Engineer: A phenylalanine sits on a target helix among leucine, methionine and tryptophan side chains, with acidic residues close by. The protein is a response regulator from Oligoflexus sp., possibly just one domain of it.

The target sequence is: MIGEFIILAQSIFWREHFNRQLYRRGCQVNFLFVDDEPEILEWYVDLFRFMAPEAKLTMAADGRAALESCRSTHFSLIVTDCNMPNMDGMEFIRHLRSEDNLSRAAPVIIASGRDLPMDFIAKYDNVHEIQKPIHGQILLKLSSKLTKIPIF

The starting design, a 94-residue minibinder, is: MSKEELLREFRRLVDEIVRINPELEQLARNVDVVEKYIDEDPEETLRQFALAIDDARMRVLKDEIPMTIAEQNEVLRKLFRILRLAEEYIKQLQ

Folding the sequences together gives this model.
């Protein structure tokens, strides 16, 4: 049986992930993912669930829902889409930085299909742009840098 | 989820992955191995399959298999789905 699977490496990482999913322990950090497409949110959650197993992952469907979450929770990382209905990613960041909430200074990665205005990026501290389509490795490396958590 | 549904979903997802990038065709042979042994020892069979899927996931994530970013994301999405199904089914056995 084992010799018939073509795998040369033992994946200790997957075993630790599997055990943690079965025996959920307290999470040390919270991450927020904001996108109006459920399949994109699921992809973020899958990616970070396997690479940052100690993080509690929260999803929001637009900037308004994201802002509401930030009022009740301190997020160590926020990953948001730019174009969303109701409140887009740039509007969300503007409110996040200007209004009273628990995540006011949180690092934000904003995913865009085109360059954001230069004055927007310069105006708001700790806002980082990533180009679509999102490269998983680049997102994980940037997230690790911004949170100081060994994600990738 | 029944065993038969699980195996059909594994086959469907792996066939879609291989269609995107034939370099990953060994995953289809790994589904054959699951079908062969799952009745004898379902938990260990699924653990070994999940290890093979996780190895492929990490190689894709590390850019070790040439494909476009869009193809990579589609392949990763399917690999994650397989890992979730295996995990959920193993939990169901316990």
């Amino acid at each position: 049986m084992i010799g018939e699977f073509i795998i040369l490496a033992q994946s200790i990482f997957w075993r630790e992930h599997f055990n943690r999913q079965l025996y959920r322990r307290g999470c040390q950090v919270n991450f927020l993912f904001v996108d109006d497409e459920p399949e994109i949110l699921e992809w973020y959650v899958d990616l970070f669930r396997f690479m940052a197993p100690e993080a509690k992952l929260t999803m929001a469907a637009d900037g308004r829902a994201a802002l509401e979450s930030c009022r009740s929770t301190h997020f160590s990382l926020i990953v948001t889409d730019c174009n969303m209905p109701n409140m887009d990613g740039m509007e969300f960041i503007r409110h996040l930085r200007s209004e009273d909430n628990l995540s006011r200074a949180a690092p934000v990665i904003i995913a865009s299909g085109r360059d954001l205005p230069m004055d927007f990026i310069a105006k708001y501290d700790n806002v980082h742009e990533i180009q679509k389509p999102i490269h998983g490795q680049i997102l994980l490396k940037l997230s690790s840098k911004l949170t100081k958590i060994p994600i990738f | 989820m029944s065993k038969e549904e699980l195996l059909r979903e594994f086959r469907r997802l792996v066939d879609e992955i291989v269609r995107i990038n034939p370099e990953l065709e060994q995953l289809a042979r790994n589904v054959d191995v699951v079908e062969k042994y799952i009745d004898e020892d379902p938990e260990e069979t699924l653990r070994q399959f999940a290890l093979a899927i996780d190895d492929a996931r990490m190689r894709v994530l590390k850019d070790e298999i040439p494909m476009t970013i869009a193809e990579q994301n589609e392949v990763l999405r399917k690999l994650f789905r397989i890992l979730r199904l295996a995990e959920e089914y193993i939990k169901q056995l316990q």

Analyst: That residue is the target's Phe50. Every structure and outcome here is a prediction, and none rests on a binding measurement. Each variant is compared with the template, the best design so far, and changes are always in the binder.

Engineer: Asp54, on binder helix 3, hydrogen bonds to the target's Ser11. What does Asp54Glu do?

Analyst: Predicted binding is far weaker, and no reliable bound arrangement emerges. The extra methylene may misplace the carboxylate in this setting, but there is no structure dependable enough to confirm that.

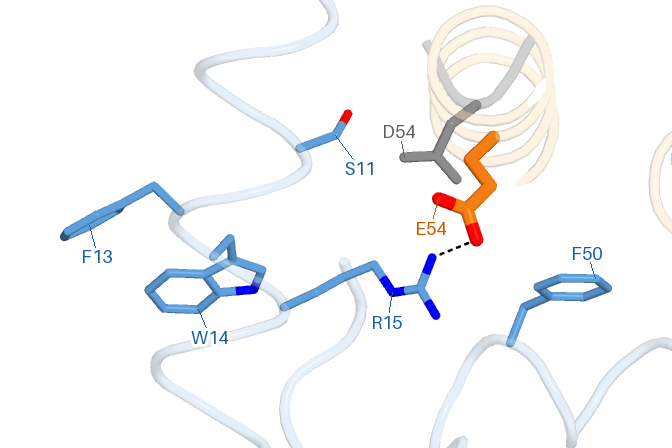
Asp54Glu beside target Ser11, Arg15 and Phe50, with the old side chain gray, the new one orange and target residues blue. Dashes in these pictures mark polar contacts in a single prediction; the text counts only contacts that most of the models share.

Engineer: Arg57, on the same helix, lies against the target's Phe50. What about Arg57Ile?

Analyst: The modelled interface improves, and this becomes the template. Ile57 keeps the contact, and a compact hydrocarbon probably suits that ring better than a long, charged side chain. Elsewhere, Leu51 reaches target Ile12 and Asp54 forms a salt bridge with target Arg15. Glu44 loses target Met1, and Glu87 its bridge to target Arg49.

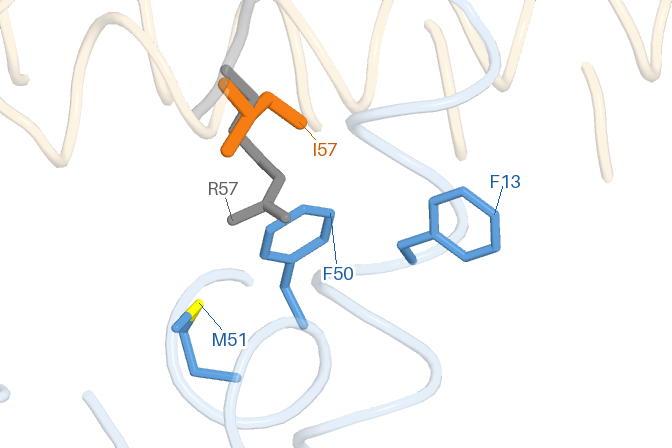
Arg57Ile with target Phe13, Phe50 and Met51.

Engineer: Leu61, further along helix 3, nestles among the target's Leu47, Met51, Gly136 and Leu140, with a backbone hydrogen bond to Gln137. How does Leu61Val fare?

Analyst: The modelled interaction gets much weaker. Val61 keeps the backbone bond but trades the hydrophobic cluster for target Phe152, while the binder's Lys62 picks up Gln137 and Phe152. Valine seems too short to fill the pocket.

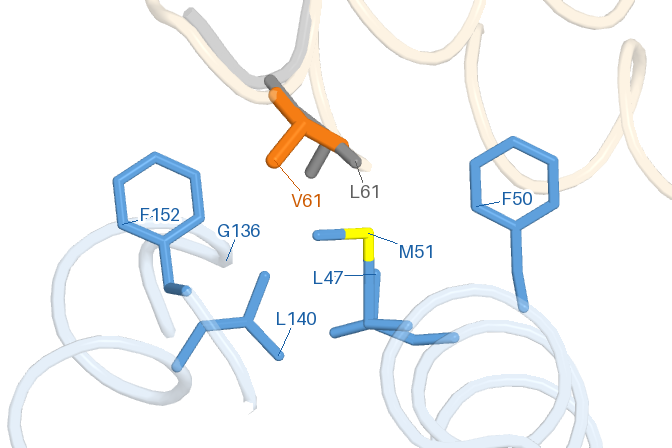
Leu61Val among target Leu47, Met51, Gly136, Leu140 and Phe152.

Engineer: On helix 2, Tyr37 touches the target's Met1. What happens with Tyr37Met?

Analyst: Predicted binding is about the same, so the template stays. Met37 still meets Met1, suggesting that this contact needs no ring. Lys36 loses its salt bridge to target Glu4, and Asp54 some packing against Arg15, at no evident net cost.

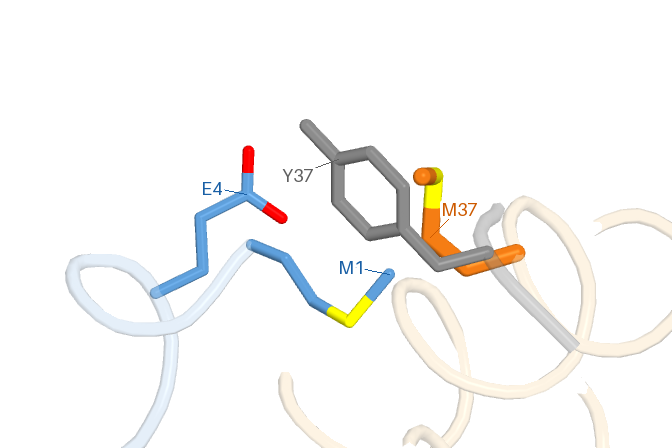
Tyr37Met near target Met1 and Glu4.

Engineer: Ala70, on helix 4, has no consistent contact with the target. And Ala70Glu?

Analyst: Predicted binding is stronger, and the change joins Ile57 in the template. Glu70 reaches the target's loop residue Pro133. No salt bridge appears, so the benefit may come from its methylenes covering the proline while the charge stays in water.

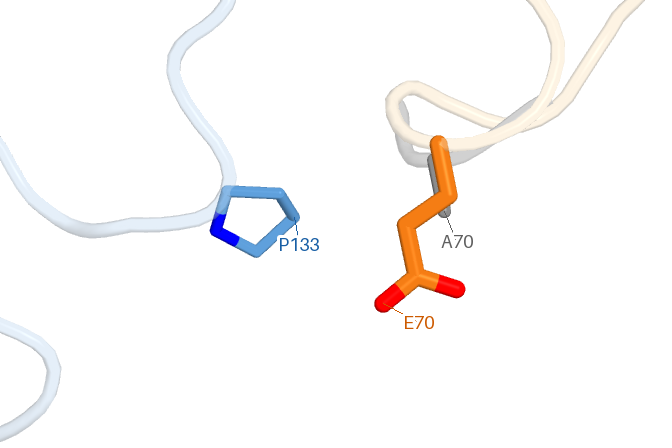
Ala70Glu beside target Pro133.

Engineer: Its neighbour Ile69 rests on the target's Pro133 and His135. What comes of Ile69Val?

Analyst: The modelled interface is essentially level, and Ile69 stays. Valine retains both partners, so the missing carbon appears dispensable. New contacts, from Asp55 to the backbone of target Leu8, Met58 to Ser11 and Arg84 to Glu42, bring no overall gain.

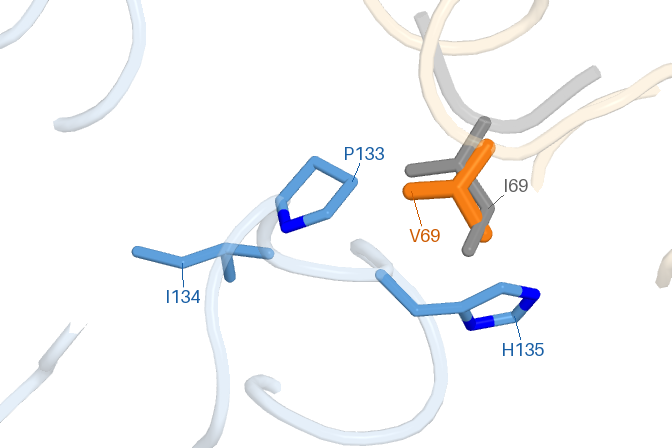
Ile69Val against target Pro133, Ile134 and His135.

Engineer: Asp54 now pairs with the target's Arg15 and touches Phe50, while Arg84 on helix 4 bridges to the target's Glu42 and Asp46. What about Asp54Glu/Arg84Lys?

Analyst: The modelled interaction gets stronger, and both changes enter the template. Glu54 keeps the salt bridge and the Phe50 contact, and also lies along Arg15. Lys84 preserves the bridges to both acids. Neither change can take the credit alone. Asp54Glu fared badly in the starting design, so its effect probably depends on context, perhaps on Ile57 having replaced a nearby arginine.

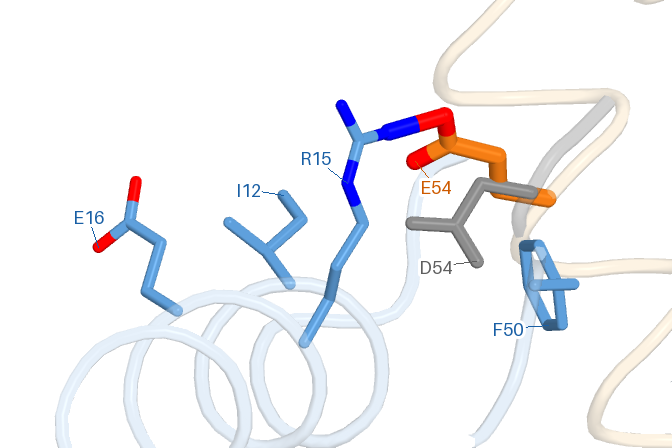
Asp54Glu, one change of the pair, with target Ile12, Arg15, Glu16 and Phe50.

Engineer: Gln26, on helix 2, leans on the target's Ile6. What does Gln26His do?

Analyst: It leaves predicted binding much as it was and is not kept. His26 touches Ile6 too, so either polar side chain seems able to cover it.

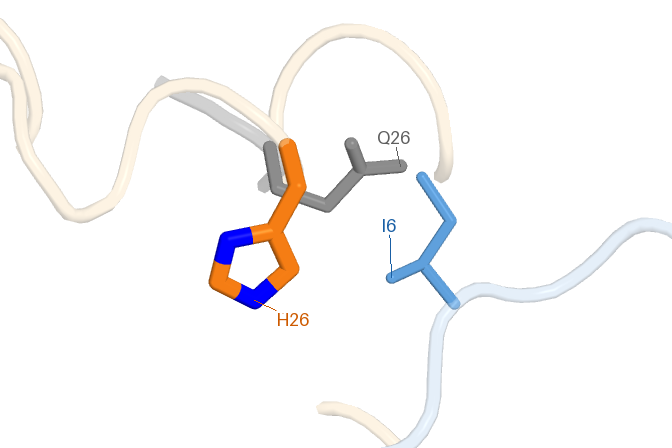
Gln26His next to target Ile6.

Engineer: Tyr37 currently contacts the target's Met1 and Glu4, and Ile69 its Pro133 and His135. How does Tyr37Ile/Ile69Met turn out?

Analyst: The modelled interface deteriorates sharply. Ile37 keeps Met1 and exchanges Glu4 for Ile2, Met69 retains both partners, and the binder's Asp63 gains a hydrogen bond to target Gln137. These contacts do not explain the loss, and neither change is tested alone.

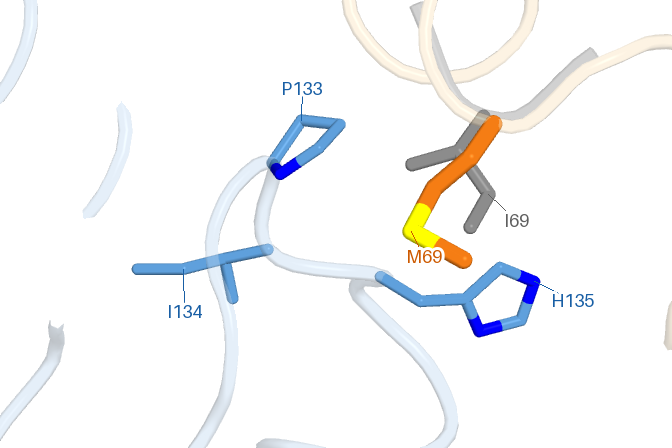
Ile69Met, one change of the pair, with target Pro133, Ile134 and His135.

Engineer: Phe80, on helix 4, lies across the target's Asp46, Leu47 and Phe50. What is the effect of Phe80Ser?

Analyst: Predicted binding is far weaker, and the binder finds no dependable placement. A small polar side chain presumably cannot replace the broad nonpolar face that covers Leu47 and Phe50.

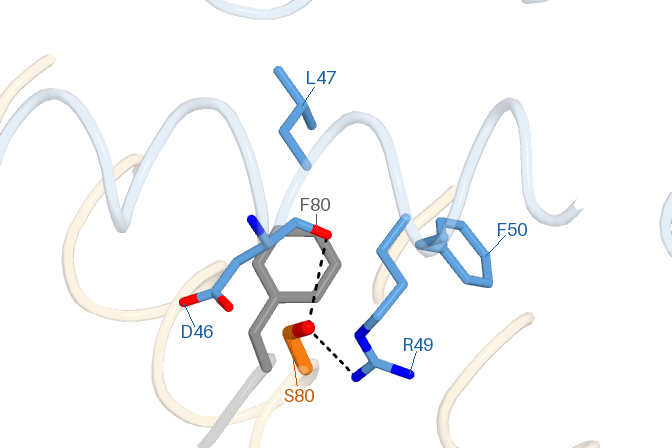
Phe80Ser facing target Asp46, Leu47, Arg49 and Phe50.

Engineer: Leu51, on helix 3, meets the target's Ile12. And with Leu51Met?

Analyst: The modelled interaction hardly changes, so leucine remains. Met51 leaves Ile12 and only grazes target Ser11, which suggests that the Ile12 contact contributes little.

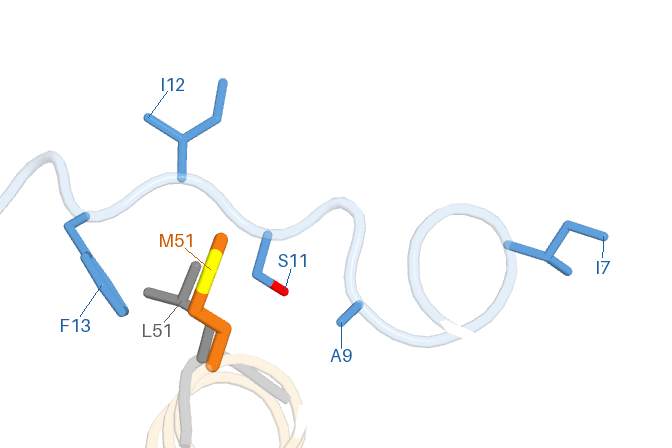
Leu51Met near target Ile7, Ser11 and Ile12.

Engineer: Leu61 still sits among the target's Leu47, Met51, Gly136 and Leu140, its backbone bonded to Gln137. What does Leu61Val do in the current template?

Analyst: Predicted binding is weaker, though less drastically than before. Val61 again keeps the backbone bond and leaves the cluster for Phe152, with Lys62 gaining Gln137 and Phe152. This time Asp63 also loses its hydrogen bond to target His135. Insufficient reach remains the likely cause.

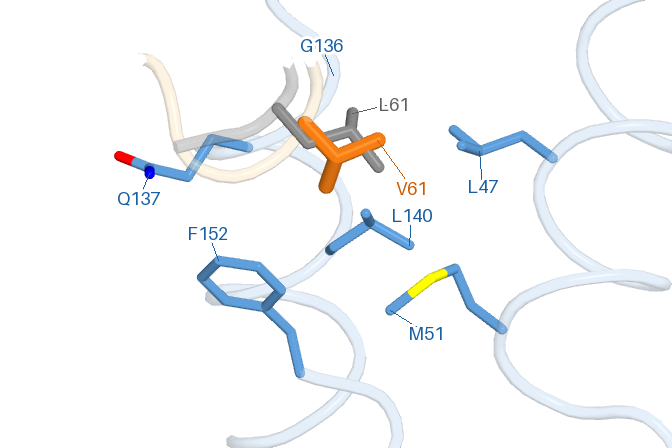
Leu61Val with target Leu47, Met51, Gln137, Leu140 and Phe152.

Engineer: Leu76, on helix 4, only brushes the target's Trp43. What about Leu76Gln?

Analyst: The modelled interface deteriorates. Gln76 has the same marginal contact, so the contacts offer no explanation. Leucine may support the binder's own helix packing, or an amide may be poorly satisfied there.

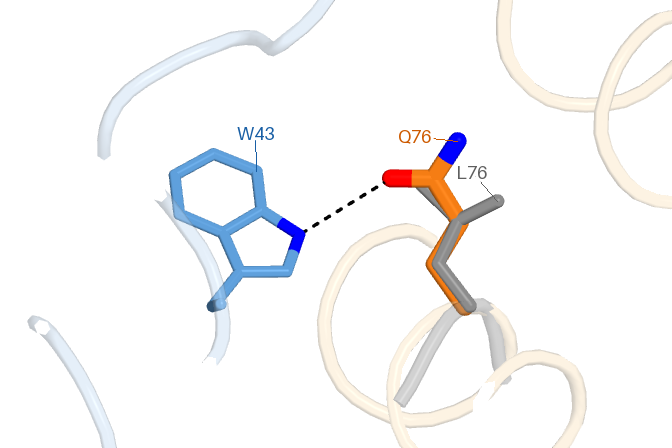
Leu76Gln near target Trp43.

Engineer: Returning to Leu61, with the same hydrophobic partners and backbone bond, how does Leu61Phe fare?

Analyst: The modelled interaction becomes far weaker. Phe61 retains target Leu47, Met51, Leu140 and the bond to Gln137, but gains Phe50 and loses Gly136. Taken with valine, this suggests a pocket that selects for shape, with the rigid ring too bulky to sit as leucine does.

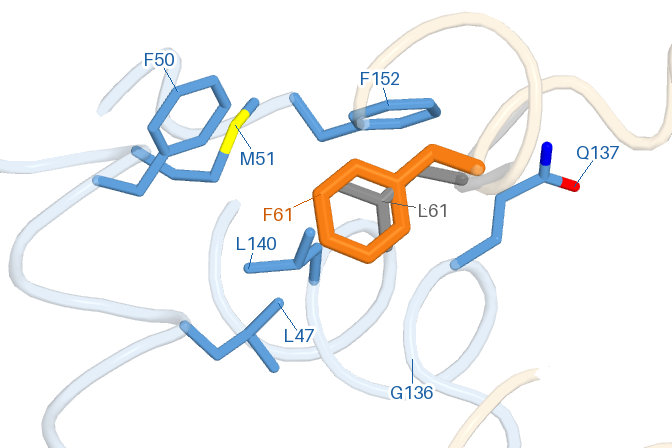
Leu61Phe among target Leu47, Phe50, Met51, Gly136 and Leu140.

Engineer: Phe49, on helix 3, touches the target's Phe5. What follows from Phe49Trp?

Analyst: There is no appreciable difference in predicted binding, and the template stands. Trp49 makes no lasting target contact, so Phe49's share in covering Phe5 appears minor.

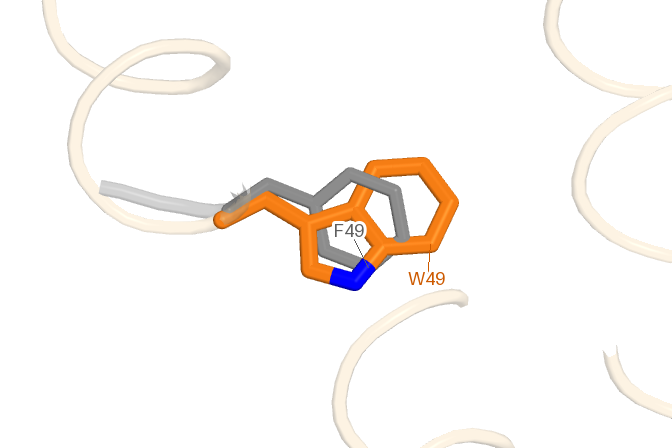
Phe49Trp, with the old binder laid onto the new pose and no target residue close enough to draw.

Engineer: Phe80 still spans the target's Asp46, Leu47 and Phe50. What about Phe80His?

Analyst: Predicted binding is much weaker, with no trustworthy bound structure. Histidine is aromatic but smaller and more polar. Together with serine, it suggests that this spot needs a large hydrophobic surface, and that a ring alone is not enough.

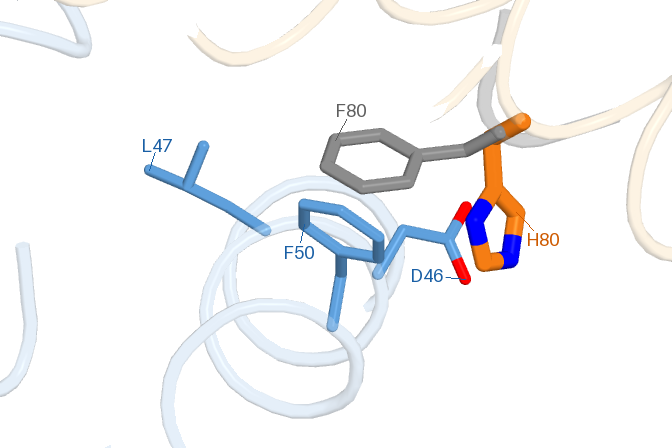
Phe80His facing target Asp46, Leu47 and Phe50.

Engineer: Which design is best overall?

Analyst: The one carrying Asp54Glu/Arg57Ile/Ala70Glu/Arg84Lys. Its predicted binding is far stronger than that of the starting design, and its interface is modelled with confidence.

Its sequence is: MSKEELLREFRRLVDEIVRINPELEQLARNVDVVEKYIDEDPEETLRQFALAIEDAIMRVLKDEIPMTIEEQNEVLRKLFRILKLAEEYIKQLQ

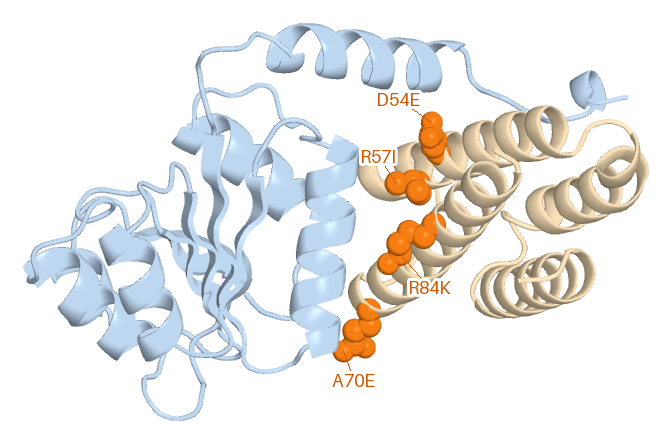
The final complex, with the target pale blue, the binder pale orange and the side chains that differ from the start as orange spheres.

Engineer: What does this target want from a binder?

Analyst: The predictions favor well-fitted hydrophobic cover over the target's Leu47, Phe50 and Met51. That means phenylalanine at binder position 80, leucine at 61 reaching toward Gly136 and Leu140, and isoleucine rather than arginine at 57.

Around that centre they favor complementary charges, with Glu54 facing target Arg15 and Lys84 facing Glu42 and Asp46, though that pair helps only as a joint change in these variants. At the target's Pro133 loop they favor Glu70 and a branched isoleucine or valine at 69. Binder Asn73 and Asp63 supply hydrogen bonds to that loop but are never varied.

Positions 26, 49 and 51 tolerate the changes tried, and 37 accepts methionine. The predictions argue against small or polar residues at 80, valine or phenylalanine at 61, glutamine at 76, the Tyr37Ile/Ile69Met combination, and Asp54Glu on its own in the starting design.